Student: A phenylalanine near the end of the target, a DUF3227 domain-containing protein, sits ringed by the binder's side chains. The binder is an antibody Fv, numbered sequentially along each chain.

Target: MREDIMQDPVARKFNANFFEDMLANAVVETLEEILGSVATGAIIRMIAELNQSSRESALRDPKALHLGLLGLFGKEGKIIERRILQKLRNNVEAQIDVDGDFLEEIEKIGISYFML

Starting design: VH: QVQLVESGGGVVRPGRSLRLSCAASGFTFSGYLMNWVRQAPGKGLEWVAYILQLWNIRYYRDSVKGRFTISRDDSKNTLYLQMNSLRTEDTAVYYCARLSRLETPSGKTGVGLDVWGLGTTVTVSS VL: DIVMTQSPLSLSVTPGEPASISCRSSQSLLRSNGNTYLDWYLQKPGHSPQLLIYLVSSRFSGVPDRFSGSGSGTEYTLKISRVEAEDVGVYYCMQIGLKSITFGQGTKLEIK

What surrounds that phenylalanine?

Tutor: Target F114 meets VH L33, L52, L99, R101 and V111. Every structure and effect we discuss is predicted, and none rests on binding measurements.

Student: The first candidate changes VH E to R at position 103, where the glutamate forms a salt bridge with target R12. What is your verdict?

Tutor: Favourable: predicted binding goes up, and this becomes the current lead. The arginine lies against target R12, and VL S32 picks up target Q95. Trading a salt bridge for like charges would normally hurt, so the local contacts don't explain the gain.

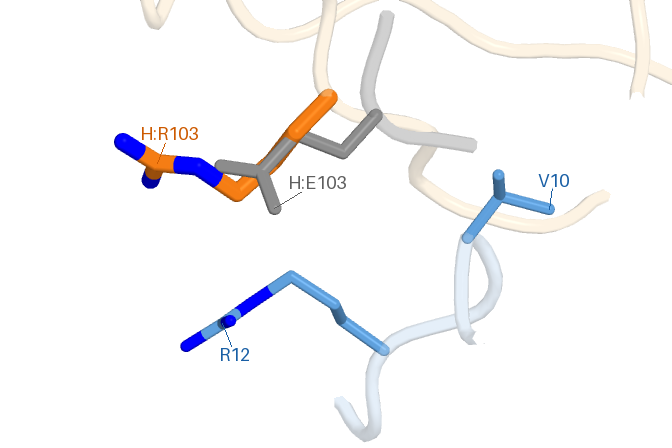
VH E to R at position 103 beside target V10 and R12, with the old side chain gray, the new one orange and target residues blue. In every panel, a dashed line is a polar contact in that particular model; only those that persist from model to model count as bonds in the text.

Student: VH W55 touches target E20, L23, P62 and I106 and hydrogen-bonds to the backbone of target R60. Does W to R at position 55 weaken or strengthen the association?

Tutor: It greatly weakens the predicted association. The complex is too uncertain for new contacts to be read, but a flexible, charged side chain probably cannot replace a broad ring on this largely nonpolar patch.

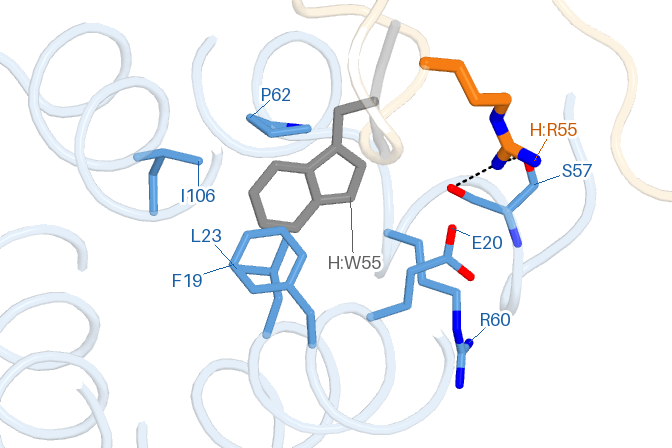
VH W to R at position 55, with target E20, L23, R60, P62 and I106.

Student: Take three VH mutations: L to F at position 54, W to F at position 55 and R to E at position 101. Beside W55's patch, L54 touches target F14, A16, F19, E20 and G110. R101 rests on target F114 and hydrogen-bonds to the target backbone at R12, K13, F114 and L116. Any benefit?

Tutor: None. The set is a large predicted liability, with no reliable placement on the target. Crowding at 54, a lost ring hydrogen bond at 55 or the charge reversal at 101 could each contribute.

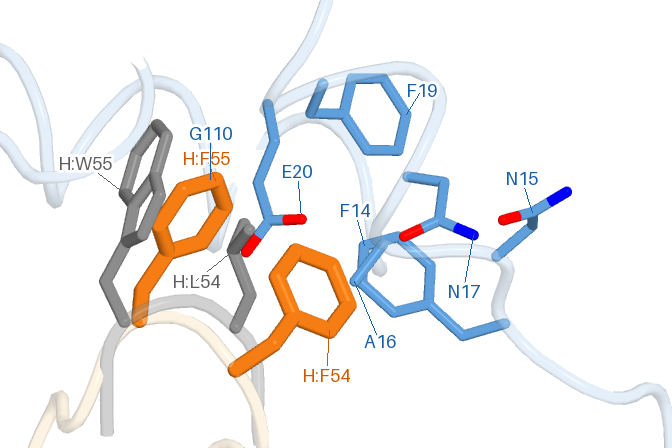
VH L to F at position 54 and W to F at position 55, laid onto the earlier pose, with target F14, A16, F19 and E20.

Student: Now combine VH G to D at position 31, VL N to K at position 35 and VL F to A at position 60. The glycine shares a backbone hydrogen bond with target F14, the asparagine has no consistent partner, and the phenylalanine touches target V10. Is that neutral?

Tutor: No, it's predicted to be beneficial, and all three join the current lead. VH D31 meets target K13, VL K35 grazes target M115 and L116, and VL A60 has no lasting contact. VH Y32 gains target A11, while VL K99's salt bridge to target E104 is among the losses. Aspartate may suit the nearby lysine, but no mutation can take sole credit.

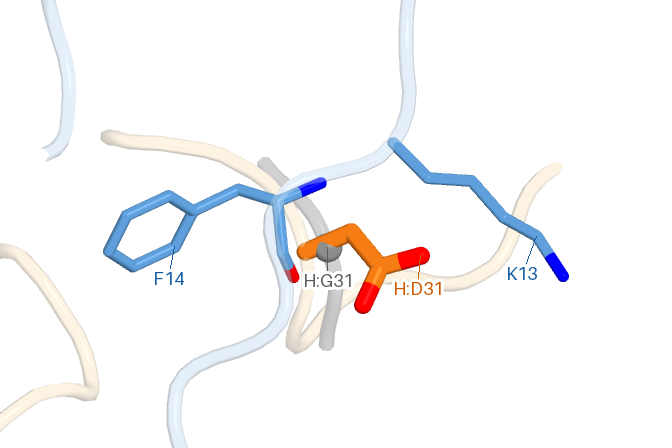
VH G to D at position 31, with target K13 and F14.

Student: Consider VH R to I at position 101 with VH D to P at position 114. The arginine holds the target backbone and lies against target F14 and F114, while the aspartate just brushes target A11. Will this bind worse?

Tutor: Yes, far worse by prediction, and no dependable arrangement emerges. Isoleucine cannot donate side-chain hydrogen bonds, and proline might distort the loop, so either could be responsible.

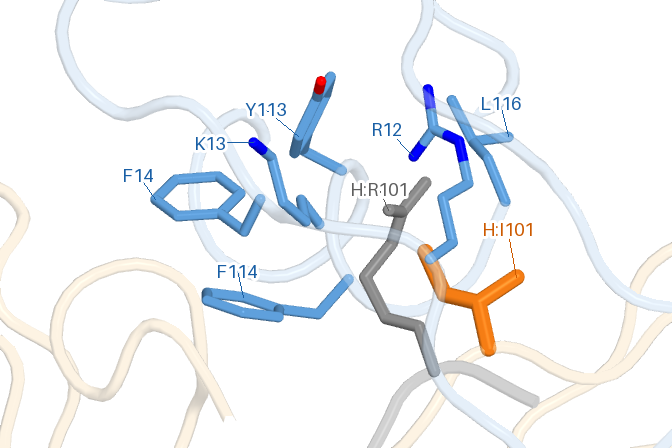
VH R to I at position 101, with target R12, K13, F14 and F114.

Student: VH D31 touches target K13, and VH S106 has no regular partner. How do you judge D to L at position 31 with S to Y at position 106?

Tutor: Unfavourably: computed binding drops sharply. The binder shifts, VH L31 only skims target F14 and F114, and VH Y106 finds no partner. VH R101 loses its hydrogen bonds to target R12 and K13, and VH R103 leaves target R12. The pair apparently unsettles the hold on that loop.

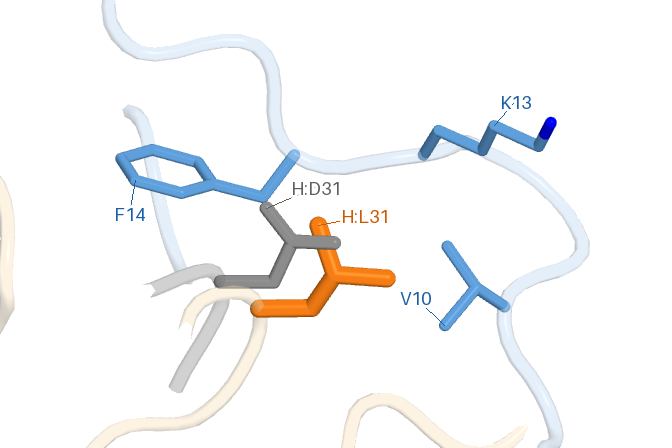
VH D to L at position 31, with target V10, K13 and F14.

Student: What about VH R to E at position 103 with VL G to A at position 97? The arginine sits against the like-charged target R12, and the glycine grazes target I111 and M115. Weaker or stronger?

Tutor: Stronger in the prediction, so both enter the current lead. The restored VH E103 touches target R12, and VL A97 makes no consistent contact. Relief of repulsion is plausible, but arginine wins when changed alone in the starting design. The alanine or the altered background may therefore matter.

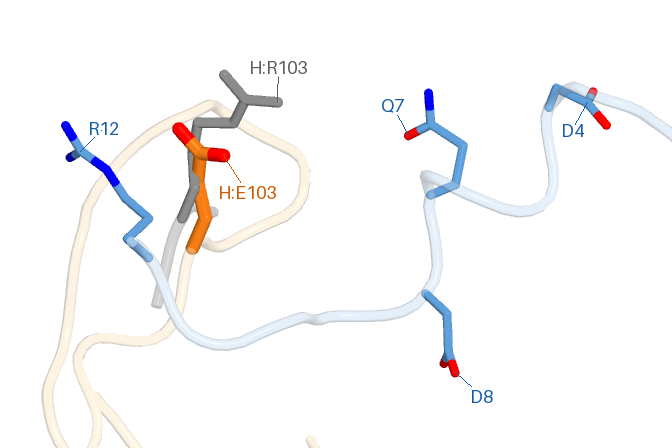
VH R to E at position 103, with target D4, Q7, D8 and R12.

Student: VH I57 lies against target E107, G110 and I111. Is there any benefit from I to N at position 57?

Tutor: None, it's a severe predicted liability. The binder's placement becomes uncertain, probably because a polar amide is poor cover for this stretch of helix.

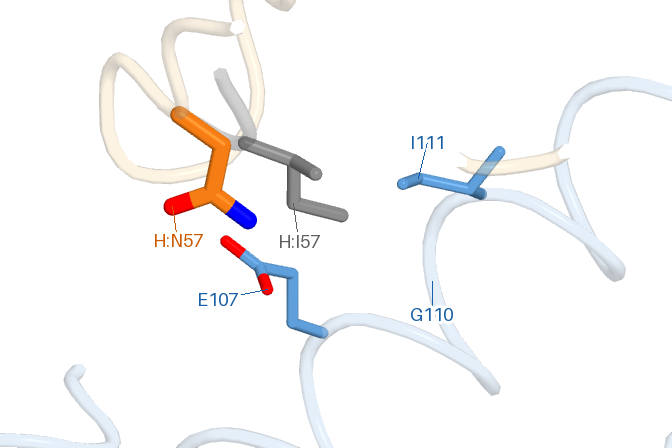
VH I to N at position 57, with target E107, G110 and I111.

Student: This candidate has VH R to K at position 58, VH L to F at position 102 and VL A to N at position 97. Only the leucine has a regular partner, target A11. Is the combination neutral?

Tutor: No, it's modelled as highly detrimental. VH F102 reaches target P9 and A11, while VH Y32 loses A11. VL N97 brushes target M115, and VH K58 stays unengaged. The new ring may displace the tyrosine, though its effect isn't isolated.

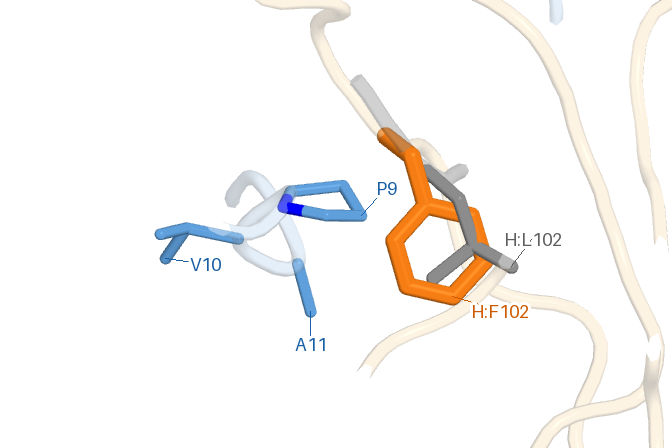
VH L to F at position 102, with target P9, V10 and A11.

Student: Suppose VH takes Y to I at position 32, Y to W at position 50 and T to M at position 109. The old residues touch target A11, I111 and L116 respectively, and the threonine hydrogen-bonds to target R12. Is binding worse?

Tutor: Yes, it's expected to be much worse. VH I32 lets go of target A11, VH W50 keeps target I111, and VH M109 touches target R12 and L116 without the hydrogen bond. Despite some gains elsewhere, VH L52 loses target I111 and VH W55 loses its bond to target R60, suggesting a disturbed fit.

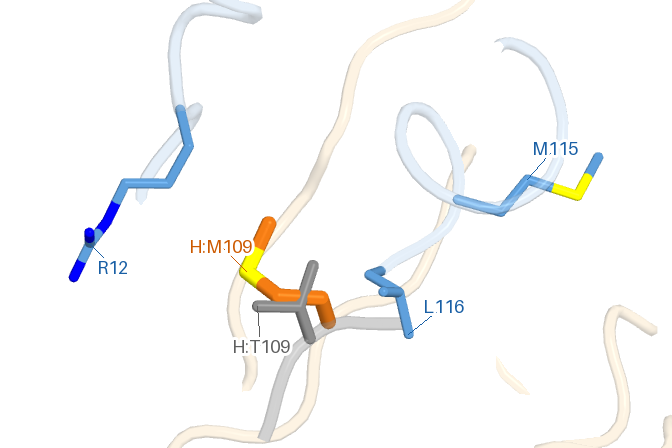
VH T to M at position 109, with target R12, M115 and L116.

Student: VL S32 hydrogen-bonds to the backbone of target E93. What is the verdict on S to H at position 32?

Tutor: Neutral: predicted binding is flat, and the current lead stays. Histidine rests against target E93, VH E103 gains a backbone hydrogen bond with target V10, and VH Y32 loses target A11. These exchanges may cancel.

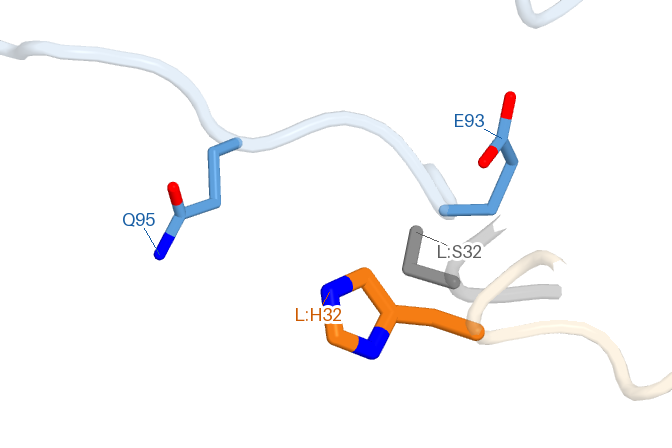
VL S to H at position 32, with target E93 and Q95.

Student: VL Y37 touches target M115 and hydrogen-bonds to its backbone. Does Y to L at position 37 weaken or strengthen binding?

Tutor: Neither, by prediction, so it isn't carried forward. Leucine still touches target M115, which suggests the hydrogen bond adds little.

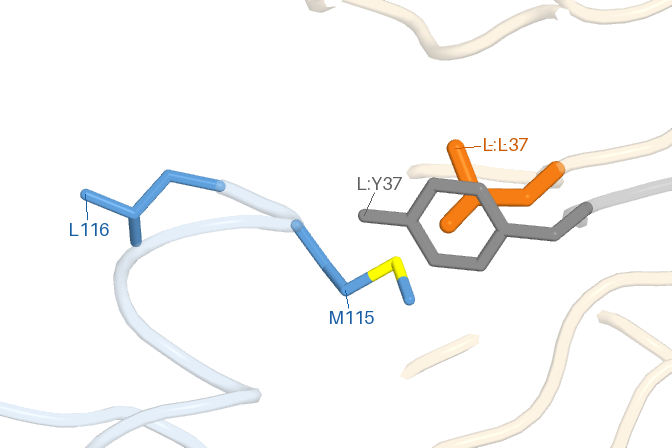
VL Y to L at position 37, with target M115 and L116.

Student: Try VH L to F at position 52, VH T to Q at position 109 and VL K to R at position 99. The leucine sits among target F14, I111 and F114, and the threonine meets target R12 and L116. The lysine touches target K108 and forms a salt bridge with target E104. Any gain?

Tutor: No, it's a predicted liability. VH F52 keeps the same neighbours, and so does VH Q109, minus the hydrogen bond to target R12. VL R99 loses the salt bridge and sits by the positive target K108, while VH L54 loses target A16. Poorer polar pairing or crowding could explain the decline.

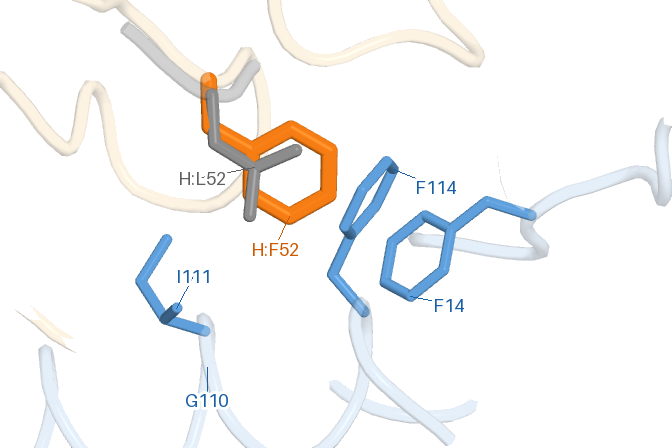
VH L to F at position 52, with target F14, G110, I111 and F114.

Student: VL S61 hydrogen-bonds to target D8 and touches target P9. Is S to F at position 61 neutral?

Tutor: Yes, it's computed as neutral, and the current lead stands. Phenylalanine finds no lasting partner, and VH T109 loses its bond to target R12. New salt bridges, from VH E103 to target R12 and VL R31 to target E93, may compensate.

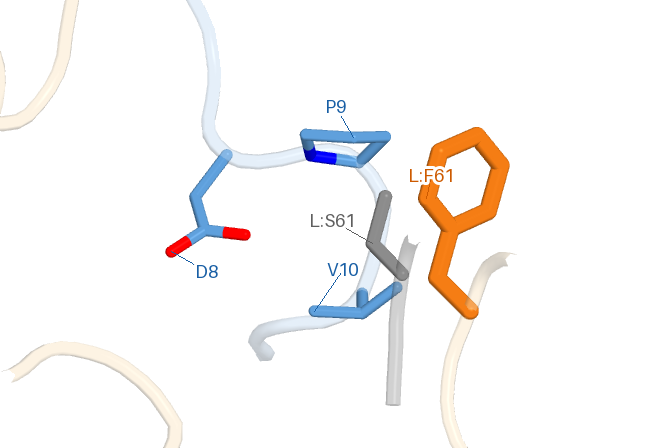
VL S to F at position 61, with target D8, P9 and V10.

Student: VH Y32 rests on target A11. Will Y to I at position 32, on its own, bind worse?

Tutor: Yes, predicted binding is far worse. Isoleucine merely skims target F114, VH L102 loses target A11, and VL S32 loses its bond to target E93. The ring may brace neighbouring loops, since its contact with A11 disappears harmlessly in another candidate.

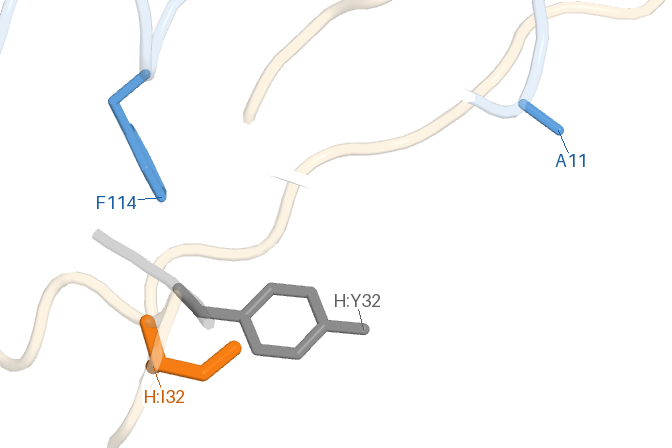
VH Y to I at position 32, with target A11 and F114.

Student: Which design comes out best overall?

Tutor: The current lead, predicted to bind far better than the start. It carries VH D31 with VL K35, A60 and A97, and VH position 103 is back to glutamate.

Its sequence: VH: QVQLVESGGGVVRPGRSLRLSCAASGFTFSDYLMNWVRQAPGKGLEWVAYILQLWNIRYYRDSVKGRFTISRDDSKNTLYLQMNSLRTEDTAVYYCARLSRLETPSGKTGVGLDVWGLGTTVTVSS VL: DIVMTQSPLSLSVTPGEPASISCRSSQSLLRSNGKTYLDWYLQKPGHSPQLLIYLVSSRASGVPDRFSGSGSGTEYTLKISRVEAEDVGVYYCMQIALKSITFGQGTKLEIK

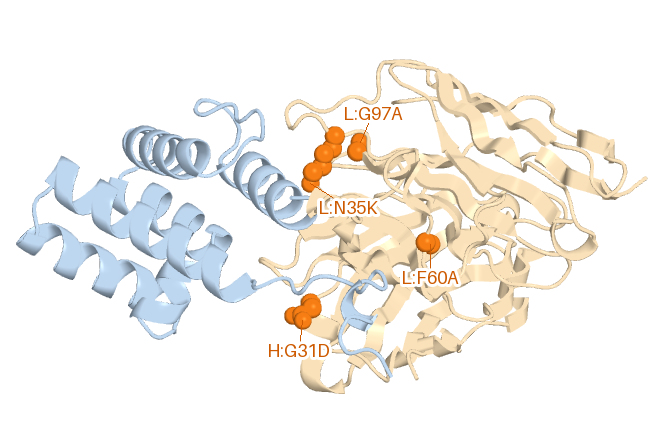
The whole final complex, target pale blue and binder pale orange, with side chains that differ from the start as orange spheres.

Student: So what does this target want from a binder?

Tutor: The predictions favour nonpolar cover for its helices. The clearest evidence is for tryptophan at VH 55 against target L23, P62 and I106, and isoleucine at VH 57 against target G110 and I111. Tyrosine at VH 32, near target A11, also matters on its own.

Combined mutations suggest, less firmly, keeping leucines at VH 52, 54 and 102, arginine at VH 101 for the target backbone, aspartate at VH 31, threonine at VH 109 and lysine at VL 99 opposite target E104. VL 32, 37 and 61 each tolerate the substitution tried. The predictions favour avoiding charged or polar replacements at VH 55 and 57, bulky rings in place of those leucines, and loss of the ring at VH 32.